# Single-residue changes in an antibody Fv against MmcQ

The target was the bacterial protein MmcQ.

Target sequence: MNREQFIQYISDEYGVDEEYLFAKHPLFCVFRHSNNRKWFAVVMDVPKNKLGLEGADALDVVNLKCDPILIGSLRKEPGVFPAYHMSKANWVSVALDGSVPDEQIKLLLDMSYDATAPKIKRKAKQS

Starting Fv, numbered sequentially along each chain: VH: QVQLVQSGAEVKKPGASVKVSCKAFGYIDEKGNWHWVRQAPGQGLEWVGWIMNVWPIANYAQKFQGRVTMTRDTSISTAYMELSRLRSDDTAVYYCARDKPRERSLPIWGQGTMVTVSS VL: DIQMTQSPSSVSASVGDRVTIACRASESIDYYLNWYQQRPGKAPQLLIYAADNLQSGVPSRFSGSGSGTDFTLTINSLQPEDFATYYCQQMDWFSSTFGGGTKLEIK

The predicted pose of the binder on its target:
């Protein structure tokens, strides 16, 4: 999935719209819980060389909060990087260029959403 | 509807290995992970571990670290559990189950595979 | 590792009775607790997830409550098919622990 598909997916699935909070970075957007205001996803256009890749072209990524148990293994997977601009101990950057399977992105997003949610019981989503 | 079908019963000697398969039929949420749970005769349920479906990443209960390996083949909707260096106290029914990650529950179970370890 | 303690280990009751089964976690698990029913020779069946959510198809006489470390399963007006073993389970994203089970027997 790409940036536009990801933004639409969060809007459809969680009812959360993107917020552009960075005047100097007009393509950076955040997604946060309405009740506790915590960020659960941050979409950025990042130069490839800042992710350890060749070149200076921008790559769209999303930062997602990730359990430390998974981070070491996930960062070895294609299209998953050490977090850009956020704690590398608790976040990962995931490519939004179509190279990462949609179901992988969706599972990480579910985990990030849950990890940042308030400690109030949340109704389970029905299929 | 979803059904999990496990491989047949096994009889093994101590020191051998066993590999149990679990195949999913019907619609499967690909985000759902594979869990393995065992039950010795007359005993309670014991979680062995899980493997993610979307990545080949597994986590095992401490008791089984170093003896269990979990794998899956997404092309045929099948998960596997291999337990090595078998002991008589590994005699149990081994269940596979699929989770619903958002609910953190196991709504879908296989029929179980009896593994008997005897000399 | 989180330990789950169920009580009682067995209970005798009659059809029509109300039964309560307790489950205690060794540390707070918020509301991430499930209940399963297992009939002899069968795989476990999910009854309740996230402490108090009834699984689809489960009769309304089953209910769950609790949060933190202390949880209960209640069965109102026992039916003959309810005589089984019940397990609680803590489950997070990466690991799980079951309670020791409670065998519900007909009096």
């Amino acid at each position: 999935m790409n940036r536009e598909q990801f933004i639409q997916y969060i809007s459809d699935e969680y009812g959360v719209d993107e917020e552009y909070l960075f005047a100097k970075h007009p393509l950076f957007c955040v997604f946060r819980h309405s009740n506790n205001r915590k960020w659960f996803a941050v979409v950025m256009d990042v130069p490839k060389n800042k992710l350890g890749l060749e070149g200076a072209d921008a790559l769209d990524v999303v930062n997602l909060k990730c359990d430390p148990i998974l981070i070491g293994s996930l960062r070895k997977e294609p299209g998953v990087f050490p977090a850009y601009h956020m704690s590398k101990a608790n976040w990962v950057s995931v490519a939004l260029d179509g190279s990462v399977p949609d179901e992988q992105i969706k599972l990480l997003l579910d985990m990030s959403y849950d990890a940042t949610a308030p400690k109030i019981k949340r109704k389970a989503k029905q299929s | 509807q979803v059904q999990l079908v496990q491989s047949g019963a096994e009889v093994k000697k101590p020191g051998a290995s066993v590999k149990v398969s679990c195949k999913a039929f019907g619609y499967i949420d690909e985000k759902g992970n594979w869990h393995w749970v065992r039950q010795a005769p007359g005993q309670g349920l014991e979680w062995v571990g899980w493997i993610m479906n979307v990545w080949p990443i597994a986590n095992y209960a401490q008791k089984f670290q170093g003896r269990v390996t979990m794998t899956r083949d997404t092309s045929i909707s099948t998960a596997y559990m291999e337990l090595s260096r078998l002991r008589s106290d590994d005699t149990a029914v081994y269940y596979c189950a699929r989770d619903k990650p958002r609910e953190r529950s196991l709504p879908i179970w296989g029929q179980g595979t009896m593994v008997t370890v005897s000399s | 590792d989180i330990q789950m303690t169920q009580s009682p280990s067995s209970v005798s009751a009659s059809v029509g009775d109300r039964v309560t089964i307790a489950c205690r976690a060794s540390e707070s698990i918020d509301y991430y607790l499930n209940w399963y029913q297992q009939r002899p020779g069968k795989a476990p069946q999910l009854l309740i997830y996230a402490a108090d959510n009834l699984q689809s198809g489960v009769p309304s006489r089953f209910s769950g409550s609790g949060s933190g470390t202390d949880f209960t399963l209640t069965i109102n007006s026992l039916q003959p098919e309810d005589f089984a073993t019940y397990y609680c389970q803590q489950m997070d994203w990466f690991s799980s622990t079951f309670g020791g089970g409670t065998k519900l027997e007909i009096k």

All structures and binding effects described here were predicted, and none was measured.

## Step 1: E to I at VH position 103

Changing E to I at VH position 103, in CDR-H3, left predicted affinity about the same. Neither side chain held a steady contact with the target, which probably explains why the charge was dispensable.

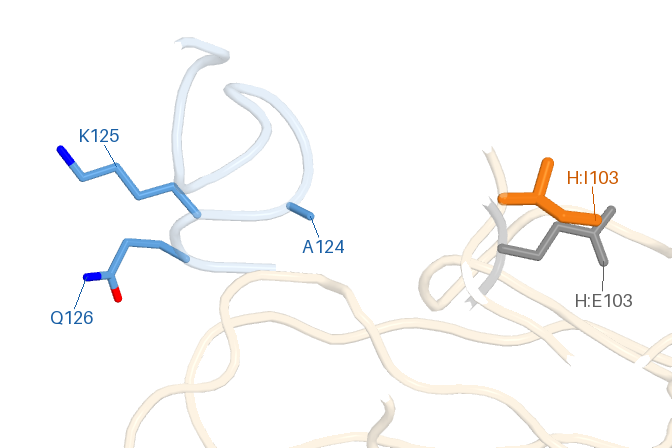
E to I at VH position 103, with the old side chain in gray, the new one in orange and target A124, K125 and Q126 in blue. Throughout, dashed lines are the polar contacts of just the one model drawn; the text follows the consensus of the predictions, so the two can differ.

## Step 2: E to L at VH position 103

E to L at the same position was predicted to be harmless. Leucine reached target A124, but this small nonpolar contact brought no evident benefit. The starting design remained the baseline.

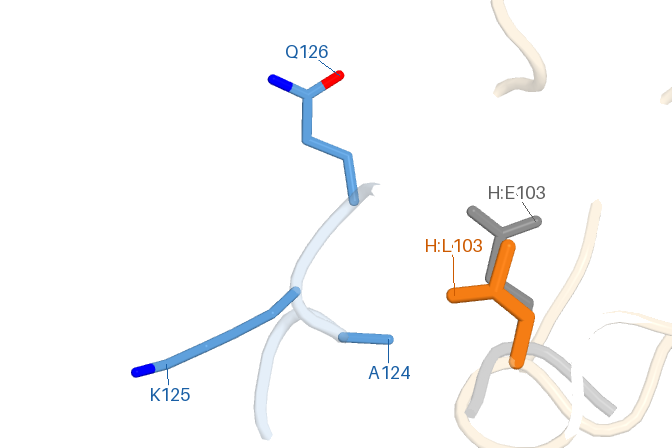
E to L at VH position 103, with target A124, K125 and Q126.

## Step 3: W to F at VH position 55

With W to F at VH position 55, in CDR-H2, predicted affinity rose sharply, and the variant became the baseline. Phenylalanine lost tryptophan's hydrogen bond to target Q104 but still lay against target L74, E77, Q104 and L108. VH M52 and P56 gained contacts with target M111 and E77, respectively, while VL F94 lost target L70. The smaller ring may have fitted this leucine-lined surface well enough to outweigh the missing bond.

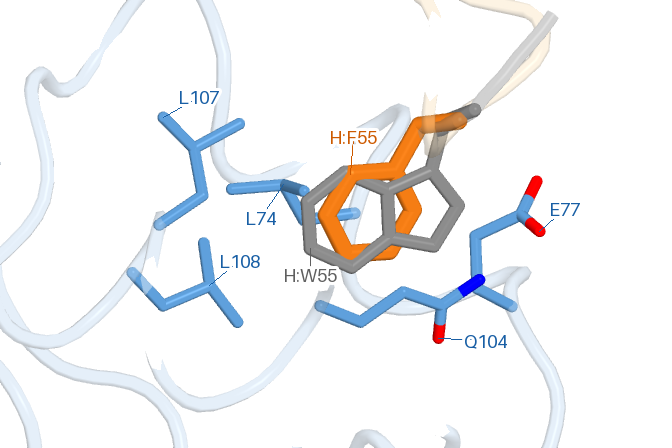
W to F at VH position 55, with target L74, E77, Q104, L107 and L108.

## Step 4: V to H at VH position 54

V to H at VH position 54, in CDR-H2, was predicted to be very harmful and was not kept. Valine had rested against target E103, Q104 and L107, whereas histidine retained only the E103 contact and the backbone hydrogen bond to Q104. VH K31 also stopped packing against target K106 and L107. The larger, more polar ring probably fitted poorly against this helix, and gains elsewhere, including a hydrogen bond from VH R102 to target Y14, did not compensate.

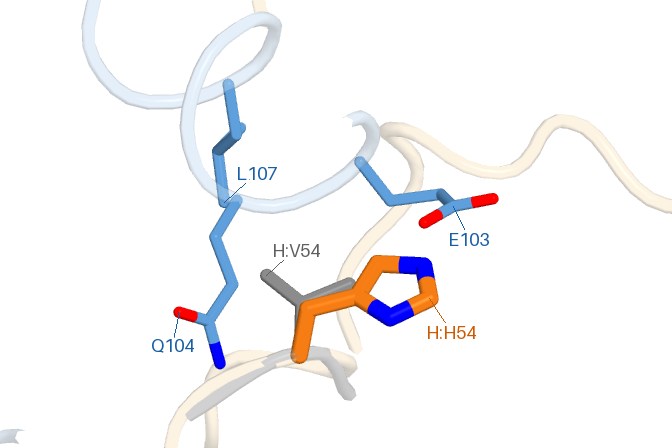
V to H at VH position 54, with target E103, Q104 and L107.

## Step 5: D to Y at VL position 52

Predicted affinity barely moved with D to Y at VL position 52, in CDR-L2, so the baseline stood. Tyrosine leaned against target K121 in place of aspartate's salt bridge. VL A50 lost its backbone hydrogen bond to that lysine, while VL Y31 reached target K119.

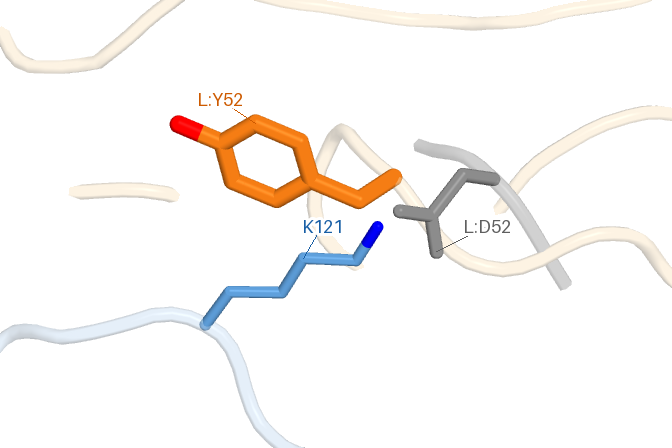
D to Y at VL position 52, with target K121.

## Step 6: D to A at VL position 52

D to A at VL position 52 was predicted to be harmless and was not adopted. Alanine made no lasting target contact, and target K121 lost both the salt bridge and the hydrogen bond to VL A50. These bonds apparently contributed little, as is common for solvent-exposed polar contacts.

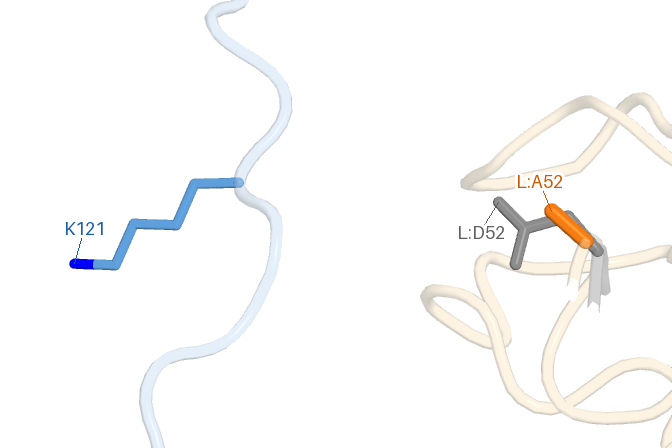
D to A at VL position 52, with target K121.

## Step 7: Y to N at VL position 31

After Y to N at VL position 31, in CDR-L1, predicted affinity stayed near the baseline, which was retained. Tyrosine had touched target K121, but asparagine found no steady partner, and VL A50 and D52 also released that lysine. This again suggested that holding the target loop mattered little.

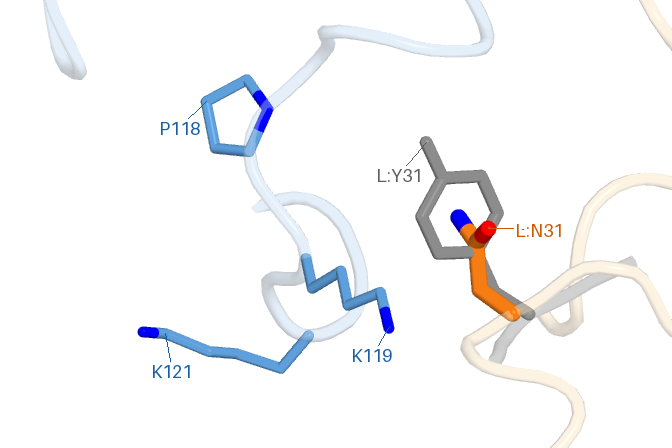
Y to N at VL position 31, with target P118, K119 and K121.

## Step 8: Y to F at VL position 31

Y to F at VL position 31 made little difference to predicted affinity and was set aside. The ring still met target K121 without its hydroxyl. Elsewhere, VH M52 shifted from target M111 to L107, and VL F94 regained target L70.

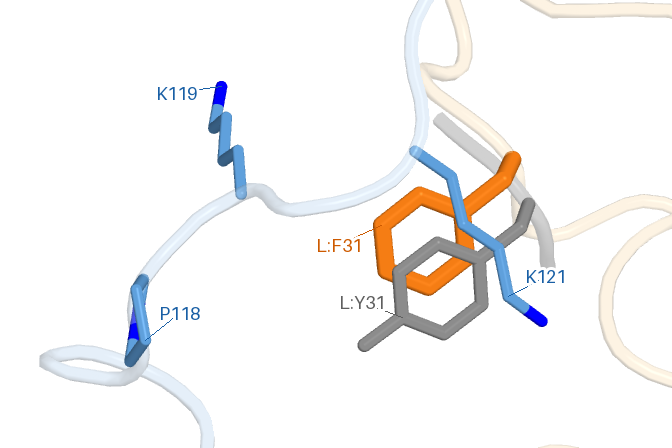
Y to F at VL position 31, with target P118, K119 and K121.

## Step 9: Y to L at VL position 31

The change of Y to L at VL position 31 was predicted to be neutral. Leucine contacted target I120 instead of K121, and VL A50 lost its backbone hydrogen bond. The position thus tolerated polar, aromatic and aliphatic side chains, and the baseline kept tyrosine.

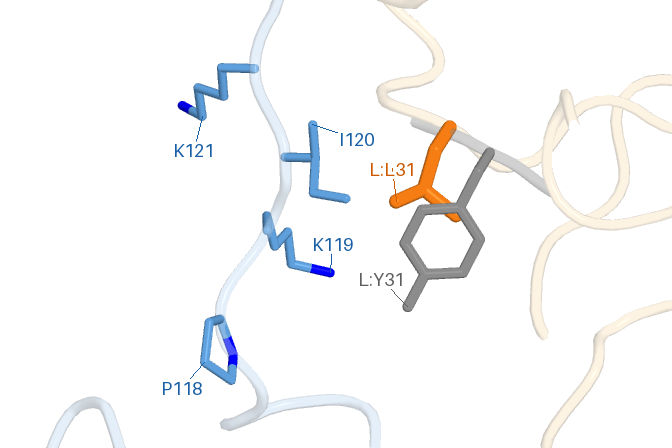
Y to L at VL position 31, with target P118, K119, I120 and K121.

## Step 10: F to I at VL position 94

Predicted affinity was higher with F to I at VL position 94, in CDR-L3, and the change entered the baseline. Isoleucine preserved phenylalanine's contacts with target D67 and I69 and added L70. VH M52 also moved from target M111 to L70. A compact, branched side chain may have suited this aliphatic patch better than a flat ring.

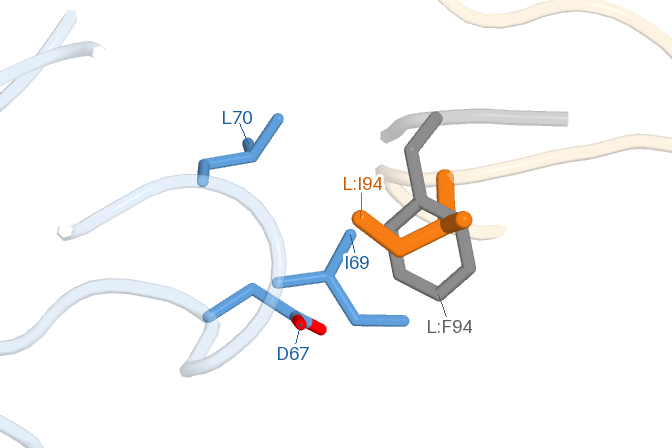
F to I at VL position 94, with target D67, I69 and L70.

## Step 11: K to W at VH position 31

K to W at VH position 31, in CDR-H1, left predicted affinity level and was not carried forward. Both residues lay along target K106 and L107. Tryptophan replaced the salt bridge to target D110 with packing and formed a hydrogen bond to target E103. Salt bridges appeared elsewhere, while VH E30 and M52 lost contacts, so gains and losses may have balanced.

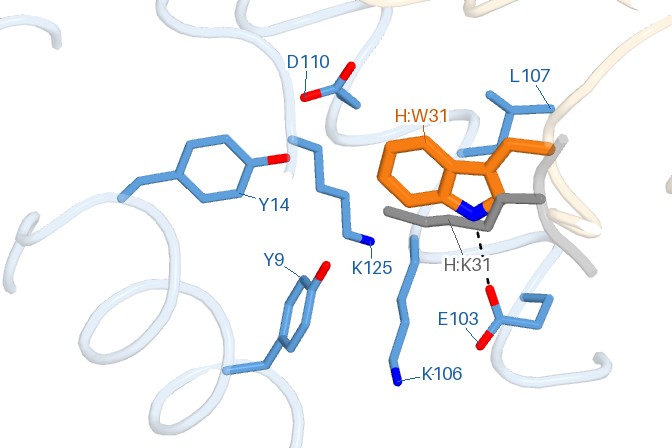
K to W at VH position 31, with target residues including E103, K106, L107 and D110.

## Step 12: D to G at VL position 30

Changing D to G at VL position 30, in CDR-L1, was predicted to be harmless, and the baseline stayed. Glycine only grazed target K119, which aspartate had rested against, and VL Y32 lost its hydrogen bond to target D114. Neither interaction appeared essential.

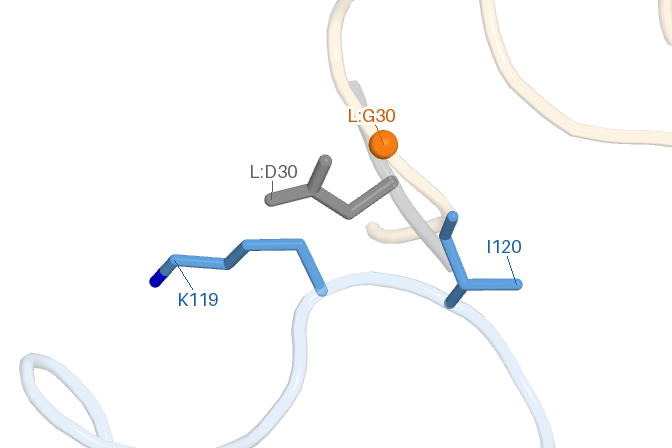
D to G at VL position 30, with target K119 and I120.

## Step 13: D to S at VL position 52

Predicted affinity held steady with D to S at VL position 52, and aspartate was retained. Serine offered target K121 a hydrogen bond in place of the salt bridge. As with tyrosine and alanine, the result implied that a negative charge was unnecessary here.

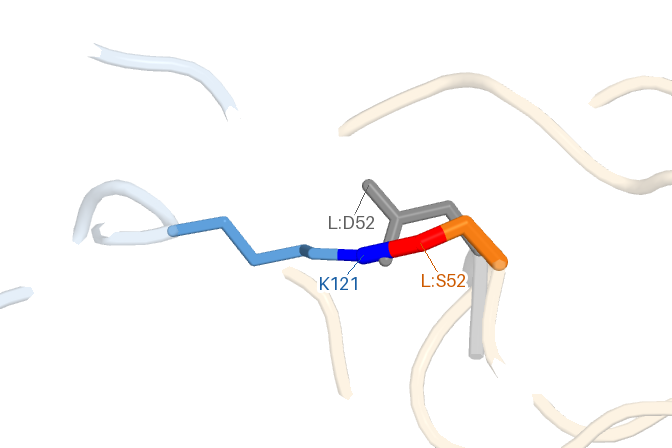
D to S at VL position 52, with target K121.

## Step 14: R to M at VH position 102

R to M at VH position 102, in CDR-H3, was predicted to be neutral and was not kept. Arginine had contacted target Y14 and formed a salt bridge with target D110, whereas methionine lay against target D110 and D114. VH P101 also lost target L107, and VL Y32 its hydrogen bond. The contacts did not readily explain why these losses were tolerated.

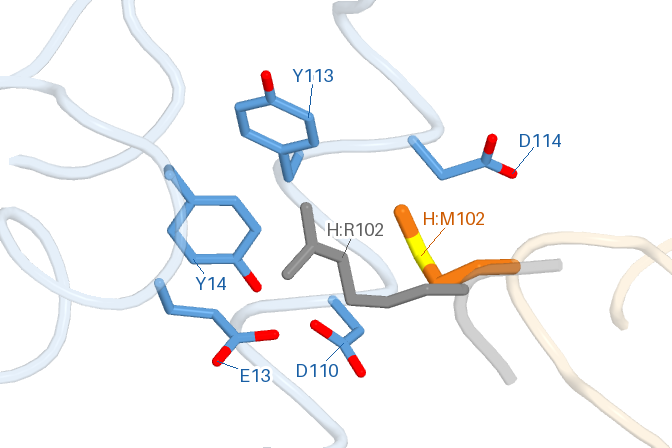
R to M at VH position 102, with target E13, Y14, D110, Y113 and D114.

## Step 15: N to Y at VH position 33

N to Y at VH position 33, in CDR-H1, was predicted to be helpful and joined the baseline. Asparagine had scarcely reached target L107, but tyrosine settled against it. VH K31, W50 and R102 gained contacts with target E103, L70 and E13, respectively, while losses included VH P101 with target L107 and VL I94 with target I69. Better coverage of the hydrophobic target L107 plausibly accounted for the gain.

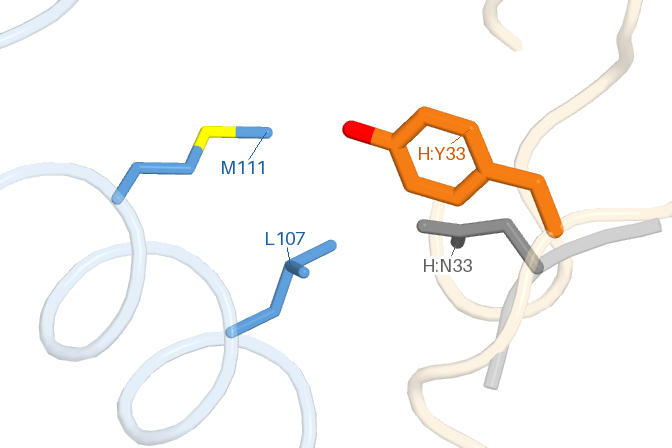
N to Y at VH position 33, with target L107 and M111.

## The changes carried forward

The best design combined W to F at VH position 55, F to I at VL position 94 and N to Y at VH position 33. Its predicted affinity was far higher than that of the starting Fv, and its interface was modelled with confidence.

Final Fv: VH: QVQLVQSGAEVKKPGASVKVSCKAFGYIDEKGYWHWVRQAPGQGLEWVGWIMNVFPIANYAQKFQGRVTMTRDTSISTAYMELSRLRSDDTAVYYCARDKPRERSLPIWGQGTMVTVSS VL: DIQMTQSPSSVSASVGDRVTIACRASESIDYYLNWYQQRPGKAPQLLIYAADNLQSGVPSRFSGSGSGTDFTLTINSLQPEDFATYYCQQMDWISSTFGGGTKLEIK

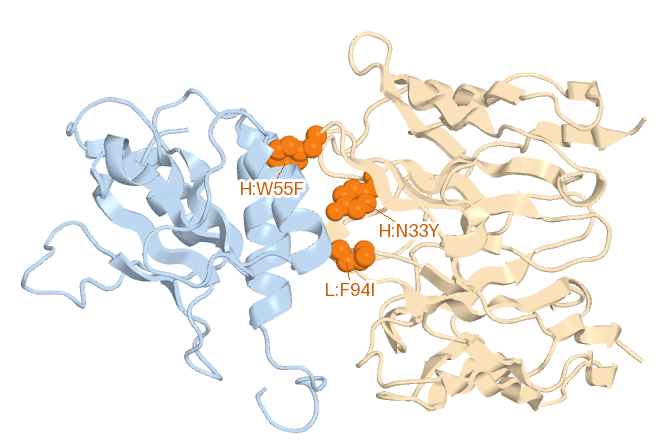
The final complex, with the target in pale blue, the binder in pale orange and the changed side chains as orange spheres.

## What the predictions favored

The predictions favored well-fitted, largely nonpolar side chains against the MmcQ helices bearing L70, L74, L107 and L108. The preferred residues were phenylalanine over tryptophan at VH 55, a small branched valine at VH 54, an aromatic tyrosine at VH 33 and an aliphatic isoleucine at VL 94. VH I57, VH R104 and VL W93 also contacted these helices, but their importance went untested.

VL positions 30, 31 and 52, facing target K119 to K121, accepted every change tried without predicted gain, as did VH positions 31, 102 and 103. No salt bridge that was removed appeared essential. The predictions argued most strongly against extra bulk in CDR-H2 beside target Q104, namely histidine at VH 54 and tryptophan at VH 55.